# Binding the sheet of ribosomal protein uL18

An exposed β-sheet poses a mixed chemical problem. On this face of large ribosomal subunit protein uL18, from Bacteria candidate phyla, hydrophobic side chains lie among hydroxyls, amides and charges of both signs. A binder has to cover the greasy patches while offering partners to the polar groups it takes away from water.

The designs below are variants of a 94-residue minibinder. All structures and binding outcomes are computer predictions, not measurements.

Target sequence: MSISDKQRLRTARARRTRARMHGTAACPRLSVFRSAKHFSAQLIDDDAGRTLAAVSDKGIQAESPTAAAQQLGVLMASQAKNIKVDCVVFDRGAYAYHGRVKAFADGARSGGLIF

Starting binder: MVRLERINGRHARIRARLRGRNLQFLVSFRPRGPRRRGRRRFEFFFTVLSEDGNIIALLTIRAIIFDENDDGIPSDEQILRVFRRNLRRLRRFQ

Folding the sequences together gives this model.
């Protein structure tokens, strides 16, 4: 595989990922941010290039980081309801679907978000 | 004082002290459109957080960036350059 072929392969993967993870106003992209101590999320309309809502777990008091992430998921669903959004495209990026990511998703679904 | 933590190829966090206040900037970014003469249009989706974790602002910054590897991934220094060039807009909400 030449250097040019490796570059094209990386570009094709990036384009495919972007296409699959595309949000609209009616069904925005729910993109998550996980660091060692914090979890946050953005609700993005990719057609308009706008962030419609965002949430952060800073200041949330919970028994564990997983419990905080679940509460944040419920909060995200509430924010989505405020702007009349009930479905999303869940964009967990490269994060594994467990721990805080799973807890956030469970909270968001319990709050009424469909994905 | 500005510190950037790259989270992955699509997300970063910037911590900065601006006008005496500690702020956090959550940024996600994506390429938009074709690469032309080594450059590509990007959209940067900023969420501005107070020290207490409150969402202060949501804004999109669009920039043309050299995409050397044609992979749609800006470098940390390129992200910081976009941030610094747009401080007027980003601090307007303080």
């Amino acid at each position: 595989m030449s250097i040019s072929d490796k570059q094209r392969l990386r570009t094709a993967r990036a384009r495919r990922t972007r296409a699959r993870m595309h949000g609209t106003a009616a069904c925005p992209r729910l993109s998550v941010f996980r660091s060692a101590k914090h979890f946050s999320a953005q609700l993005i309309d990719d057609d308009a290039g706008r962030t419609l809502a965002a949430v952060s777990d800073k200041g949330i008091q919970a028994e564990s980081p997983t419990a905080a992430a679940q509460q944040l998921g419920v909060l995200m669903a509430s924010q989505a309801k405020n702007i009349k959004v009930d479905c999303v495209v869940f964009d967990r990026g490269a994060y594994a679907y467990h721990g805080r990511v799973k807890a956030f998703a469970d909270g968001a679904r319990s709050g009424g978000l469909i994905f | 004082m500005v510190r950037l933590e790259r989270i992955n190829g699509r997300h970063a966090r910037i911590r900065a002290r601006l006008r005496g206040r500690n702020l956090q900037f959550l940024v996600s970014f994506r390429p938009r459109g074709p690469r032309r003469r080594g450059r590509r249009r990007f959209e940067f989706f900023f969420t501005v957080l107070s020290e207490d974790g409150n969402i202060i602002a949501l804004l999109t910054i669009r920039a043309i960036i050299f995409d050397e590897n044609d992979d749609g991934i800006p470098s940390d220094e390129q992200i910081l350059r976009v941030f610094r060039r747009n401080l007027r807009r980003l601090r307007r909400f303080q």

Each design is made from, and compared with, the parent sequence, meaning the best-ranked binder up to that point.

## The binder's strands and their fringes

Assuming the design with E5S and P31Y were built, would it beat the parent sequence at binding the target?

Result: Probably not; it is predicted to fall far short. In the parent, binder Glu5 in strand 1 only grazes target Ser35, and binder Pro31 in strand 3 has no lasting contact. The variant cannot be placed reliably on the target, and the contacts do not explain why. Proline restricts the backbone, so its loss might alter the binder's shape.

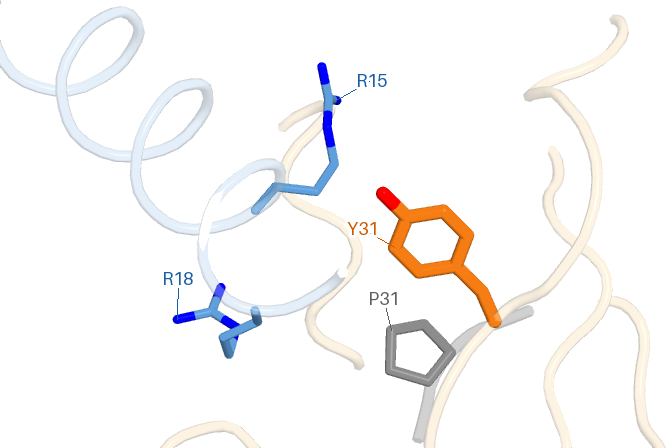
P31Y, with the old side chain in gray, the new one in orange, and target Arg15 and Arg18 in blue. In every panel, a dashed line is a polar contact in that particular model; the text follows the consensus of the predictions, so the two can differ.

Claim: the design with H11V and E68D is a better binder than the parent sequence. Agree or disagree?

Result: Disagree; its predicted binding is far worse. Binder His11 in strand 2 hydrogen-bonds to target Ser31 and rests against Phe33, whereas binder Glu68 is a loop residue without a target partner. No trustworthy complex emerges. Valine has neither a ring nor a polar side chain, making H11V the likelier cause, though the two replacements are not separated.

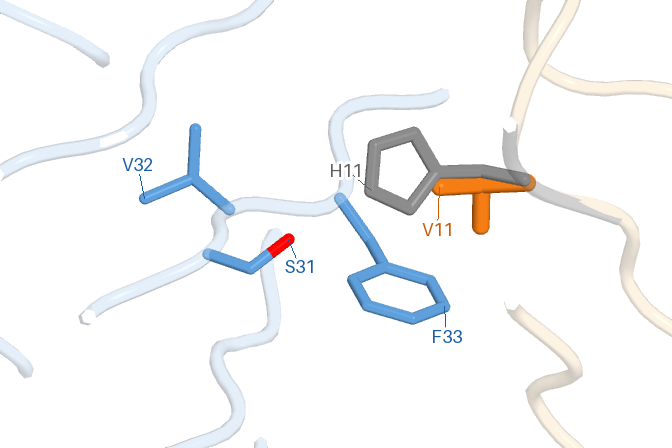
H11V overlaid on the parent's pose, with target Ser31, Val32 and Phe33.

Do F45V and N69L make this binder stickier to the target?

Result: No, it is expected to be much less sticky. Binder Phe45 in strand 4 lies against target Ile44, Gly49 and Arg50 and makes a backbone hydrogen bond to Gln42. Binder loop residue Asn69 does not engage the target. The variant's placement is uncertain, but valine is plausibly too short to cover the patch beneath the ring.

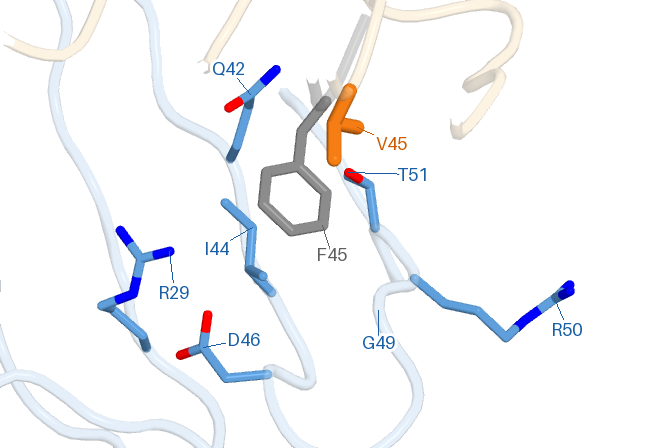
F45V overlaid on the parent's pose, with target Gln42, Ile44, Gly49 and Arg50.

## Strand 1 and the target's aromatic residues

What does I7L do to the strength of the complex?

Result: It strengthens the predicted complex greatly. Binder Ile7 only brushes target Phe33, Arg34 and Tyr95, while Leu7 settles against Phe33 and Ser35. The two side chains are the same size, but leucine branches farther from the backbone, which probably fits this surface better. The gain comes even though binder Ser28 loses its packing with target Phe33. I7L is carried forward.

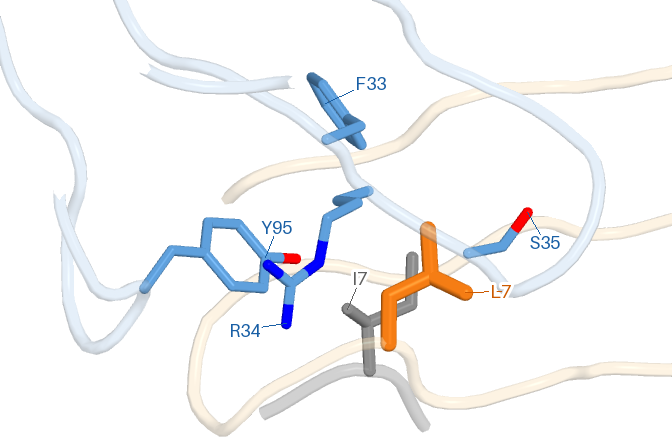
I7L, with target Phe33, Arg34, Ser35 and Tyr95.

N8S with I56L: good idea or bad idea for binding?

Result: Good idea; predicted affinity rises. Binder Asn8 in strand 1 hydrogen-bonds to target Tyr95 and leans on it, whereas the shorter Ser8 hardly reaches it. Binder position 56 in strand 5 has no persistent contact as either isoleucine or leucine. These contacts do not account for the gain, and neither replacement can take sole credit. Both join the parent sequence.

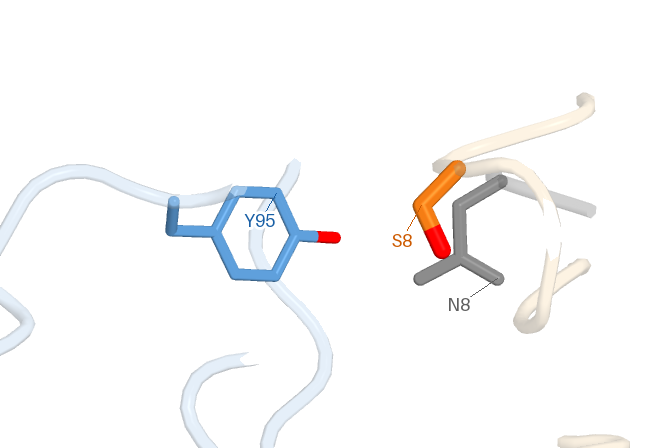
N8S, with target Tyr95.

## Polar and packing contacts across the sheet

Weaker or stronger: the binder with R62V?

Result: Much weaker, by prediction. Binder Arg62 in strand 5 hydrogen-bonds to the backbone of target Ala48 and Gly49, while Val62 has no stable hold on the target. Arginine's long side chain ends in donors well suited to backbone carbonyls. Because this replacement stands alone, it is good evidence that such reach and bonding matter here.

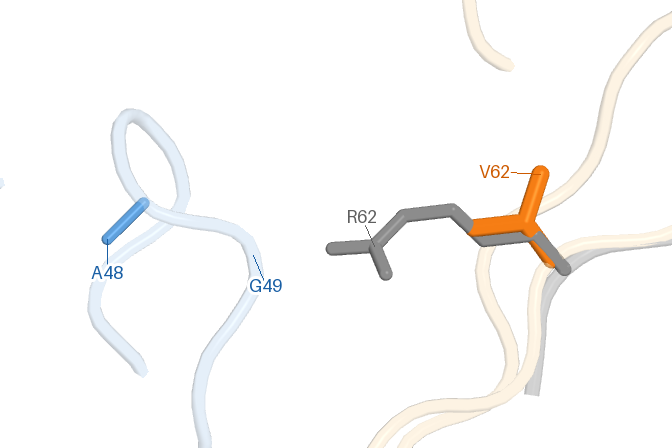
R62V, with target Ala48 and Gly49.

If the design with H11V and R30E were built, would it outdo the parent sequence at binding?

Result: Probably not; it is computed to fall well short. Binder His11 here bonds to the backbone of target Val32 as well as contacting Ser31 and Phe33. Binder Arg30 in strand 3 forms a salt bridge with target Asp46 but sits near the like charge of target Arg29. Both sites change chemistry at once and the variant has no dependable pose, so this design alone cannot divide the blame.

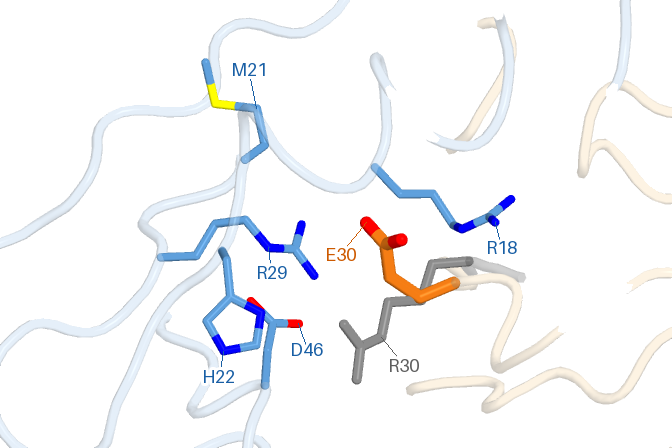
R30E overlaid on the parent's pose, with target Arg29 and Asp46.

Claim: R10F with S28W gives a better binder than the parent sequence. Agree or disagree?

Result: Disagree; modelled binding is far worse. Binder loop residue Arg10, paired with target Asp91 in the starting complex, has no regular partner in this parent. Binder Ser28 in strand 3 hydrogen-bonds to target Gln42. The variant finds no convincing fit, perhaps because tryptophan puts a bulky double ring where a small hydroxyl sat.

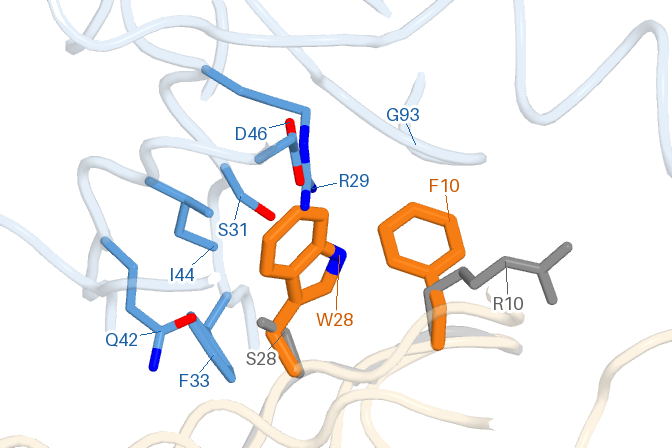
S28W and R10F overlaid on the parent's pose, with target Arg29, Ser31, Phe33, Gln42 and Ile44.

Do S28N and F45I make the binder stickier?

Result: No, it is predicted to be far less sticky. Binder Ser28 and Phe45 both bond to target Gln42, the latter through its backbone, and the variant's own contacts cannot be assigned with confidence. Asparagine may misplace the polar group at position 28. Isoleucine, like valine earlier, keeps position 45 hydrophobic but lacks the flat ring that covers target Ile44.

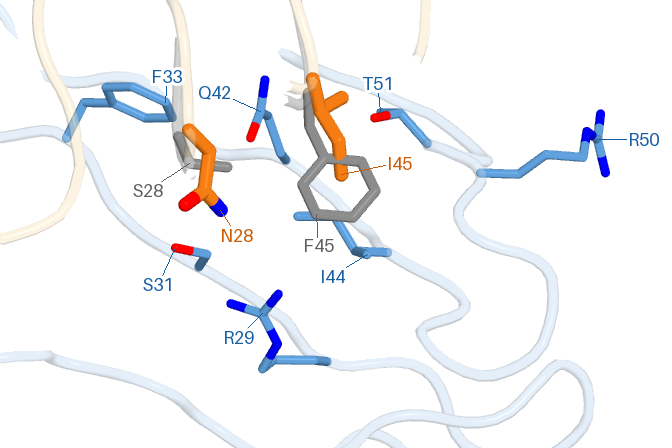
F45I and S28N overlaid on the parent's pose, with target Phe33, Gln42, Ile44 and Arg50.

What do G53N and L58F do to the strength of the complex?

Result: They weaken the predicted complex severely. Binder Gly53, in a loop, skims target Ser56 and Lys58, while binder Leu58 in strand 5 nestles against target Thr51 and Ala53. No reliable arrangement is found for the variant. Phenylalanine may be too large for that patch, or the loop may need glycine's flexibility.

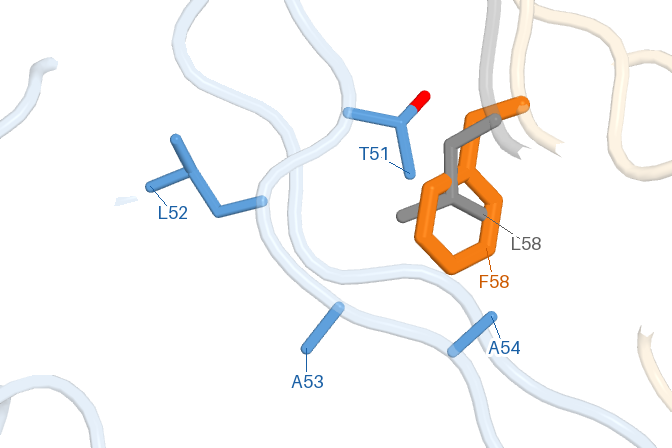
L58F, with target Thr51, Leu52, Ala53 and Ala54.

## Around target Arg29, Asp46 and Ala48

F29Y with R62N: good idea or bad idea for binding?

Result: Bad idea; predicted binding drops. Binder position 29 in strand 3 keeps no contact with the target with either ring. Binder Asn62 loses the hydrogen bonds that arginine makes to the backbone of target Ala48 and Gly49. Asparagine can donate hydrogen bonds, so the likely lesson, alongside R62V, is that this position needs length as well as polarity.

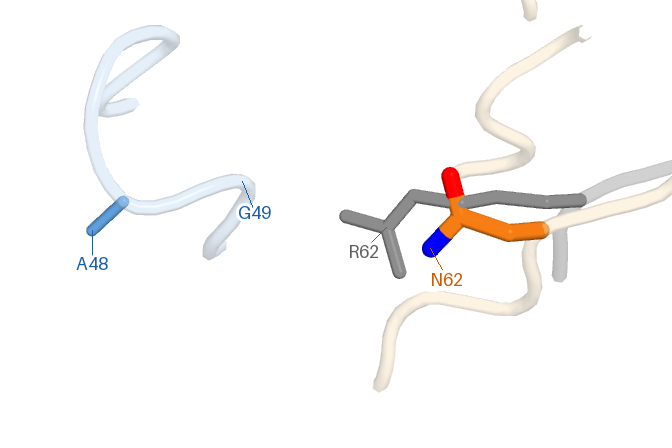
R62N, with target Ala48 and Gly49.

Weaker or stronger: the binder with R30E and P74L?

Result: Stronger, as computed. Binder Glu30 gives up arginine's salt bridge to target Asp46 and instead packs and pairs with target Arg29, formerly a like-charged neighbour. Binder Leu26 gains packing against target Ser40, and binder Arg32 against target Asp46. The exchange has costs, since Glu30 lies near target Asp91 and Arg32 now approaches target Arg29.

Binder loop position 74 has no firm contact before or after, so the charge reversal is the more evident explanation, although P74L could act through the fold. This also suggests that H11V drove the loss when it accompanied R30E. Both R30E and P74L enter the parent sequence.

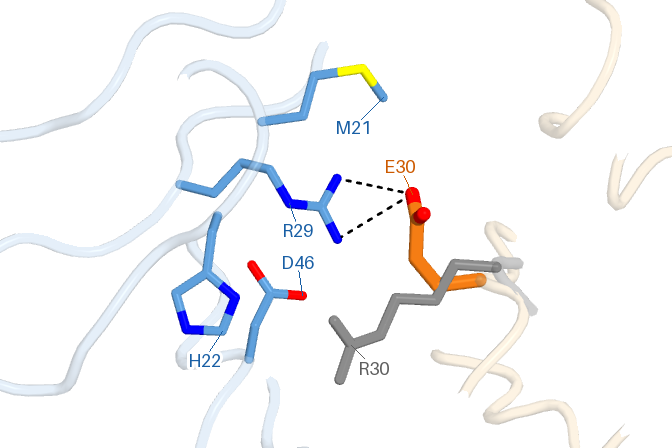
R30E, with target Met21, His22, Arg29 and Asp46.

## The target stretch from Ser31 to Ser35

Assuming the design with H11L and T47S were built, would it bind better than the parent sequence?

Result: Probably not; it is expected to trail by a wide margin. Leucine cannot reproduce the hydrogen bonds from binder His11 to target Ser31 and Val32. Binder Thr47 in strand 4 bonds to target Gln42 and touches Ala54, and serine keeps its hydroxyl but drops its methyl group. With no credible pose for the variant, either loss could contribute.

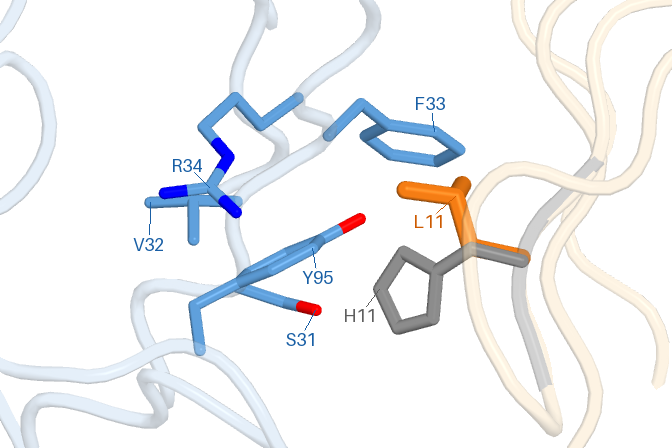
H11L overlaid on the parent's pose, with target Ser31, Val32 and Phe33.

Claim: the design with L7T and S28L binds better than the parent sequence. Agree or disagree?

Result: Disagree; it is predicted to bind worse. Binder Thr7 still meets target Phe33, but lacks the Ser35 packing and the backbone hydrogen bond to Tyr95 that Leu7 has in this parent. Binder Ser28, which again touches target Phe33 and bonds to Gln42, gives way to a leucine with only glancing contacts.

Elsewhere, binder His11 loses its bond to target Ser31, and binder Leu26 and Glu30 lose packing against target Ser40 and Arg29, respectively. The replacements appear to unsettle their neighbours too.

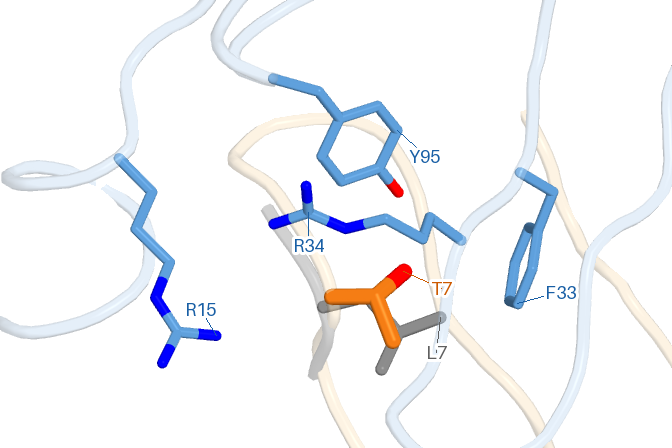
L7T with the parent overlaid on the new pose, showing target Phe33, Arg34 and Tyr95.

Do H11V and I55L make this binder stickier to the target?

Result: No, the prediction makes it far less sticky. In the parent, binder His11 holds target Ser31 through Phe33, and binder loop residue Ile55 rests on target Ala54. The variant docks differently, with Val11 against target Val74 and Ser110, and Leu55 against target Ile60. One reading is that histidine's directional hydrogen bonds help set where the binder sits.

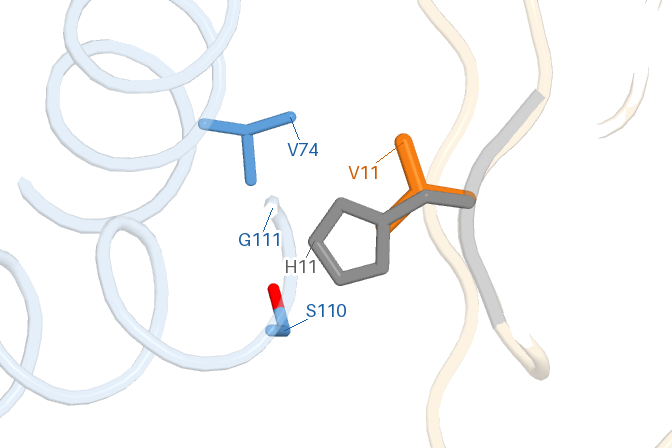
H11V with the parent overlaid on the new pose, showing target Val74, Ser110 and Gly111.

What does E5Q do to the strength of the complex?

Result: Nothing notable is predicted. Binder Glu5 and Gln5 both make only faint contact with target Ser35. Removing the charge while keeping the shape seems to matter little at this edge, and the parent sequence keeps Glu5.

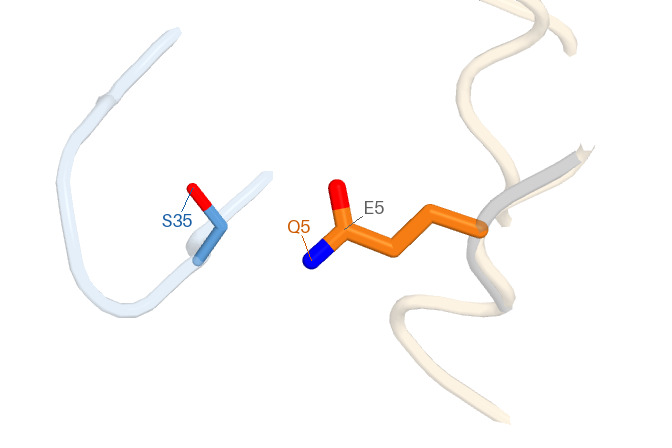
E5Q with the parent overlaid on the new pose, showing target Ser35.

L7Q with H11V: good idea or bad idea for binding?

Result: Bad idea; computed binding drops steeply. Binder Gln7 keeps contact with target Ser35 but loses Phe33 and the backbone bond to Tyr95. Binder Val11 still lies against target Phe33, without the hydrogen bonds to Ser31 and Val32. New contacts from binder Asn69, Asp71 and Ile73 to target Arg13, including a salt bridge, evidently do not compensate.

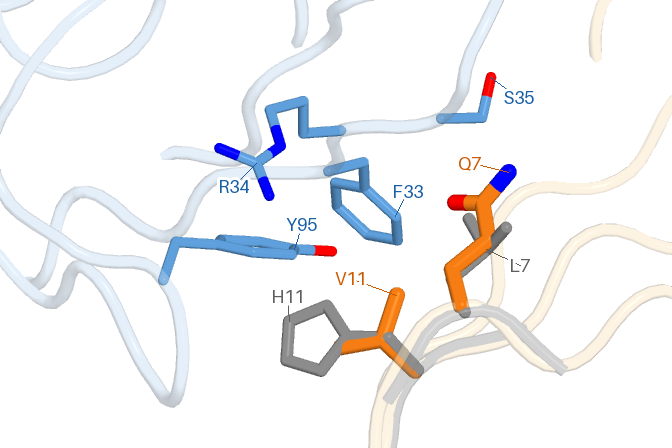
L7Q and H11V with the parent overlaid on the new pose, showing target Phe33, Arg34, Ser35 and Tyr95.

Weaker or stronger: the binder with H11V and E43R?

Result: Far weaker, according to the prediction. Binder Glu43 in strand 4 scarcely meets target Asp46 and Gly49, whereas binder His11 is closely engaged with target Ser31 through Phe33. The variant's binding mode is unresolved. His11 is never replaced alone, but every design lacking it fares far worse, which points to its loss as the common cause.

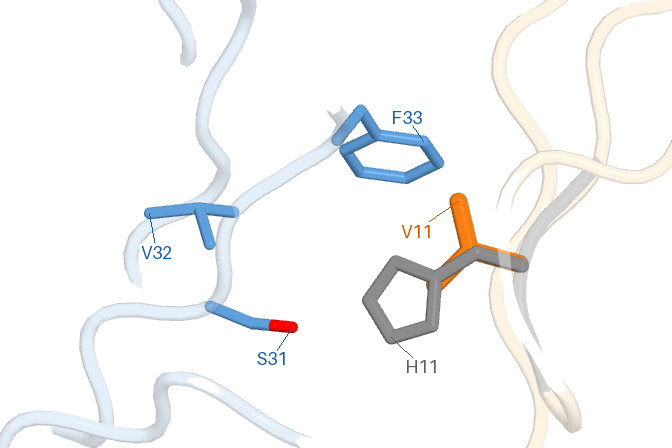
H11V overlaid on the parent's pose, with target Ser31, Val32 and Phe33.

## The whole interface

The best design overall carries I7L, N8S, R30E, I56L and P74L. It is predicted to bind far better than the starting binder, and its interface is modelled with confidence.

Final binder: MVRLERLSGRHARIRARLRGRNLQFLVSFEPRGPRRRGRRRFEFFFTVLSEDGNILALLTIRAIIFDENDDGILSDEQILRVFRRNLRRLRRFQ

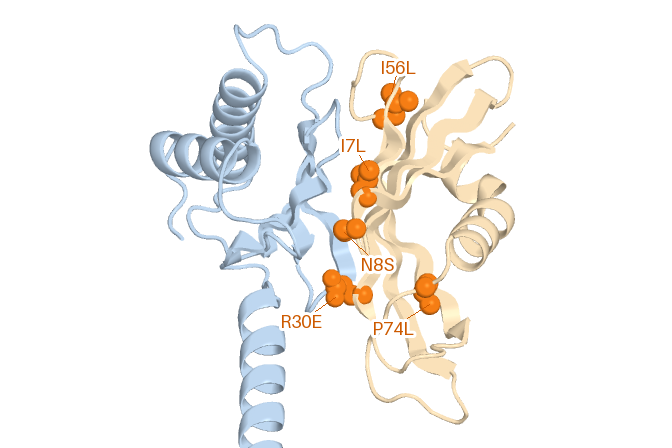
The final complex, with the target in pale blue, the binder in pale orange, and side chains that differ from the start as orange spheres.

The predictions favor a binder that surrounds target Phe33 while satisfying the polar groups beside it. Leucine at binder position 7 supplies well-shaped hydrophobic packing, and histidine at 11 combines ring contact with hydrogen bonds to target Ser31 and Val32. Near target Gln42, they favor small hydroxyl side chains at binder positions 28 and 47, with an aromatic ring at 45 over target Ile44 and leucine at 58 against target Thr51 and Ala53. Position 62 is best served by a long donor, arginine, reaching the target backbone at Ala48 and Gly49, and position 30 appears to prefer an acid facing target Arg29.

The evidence is most direct for binder Leu7 and Arg62, since the other preferences are inferred from paired replacements. On that basis, the predictions argue against aliphatic residues at binder position 11, polar ones at 7, added bulk at 28 or 58, loss of the ring at 45, and short side chains at 62.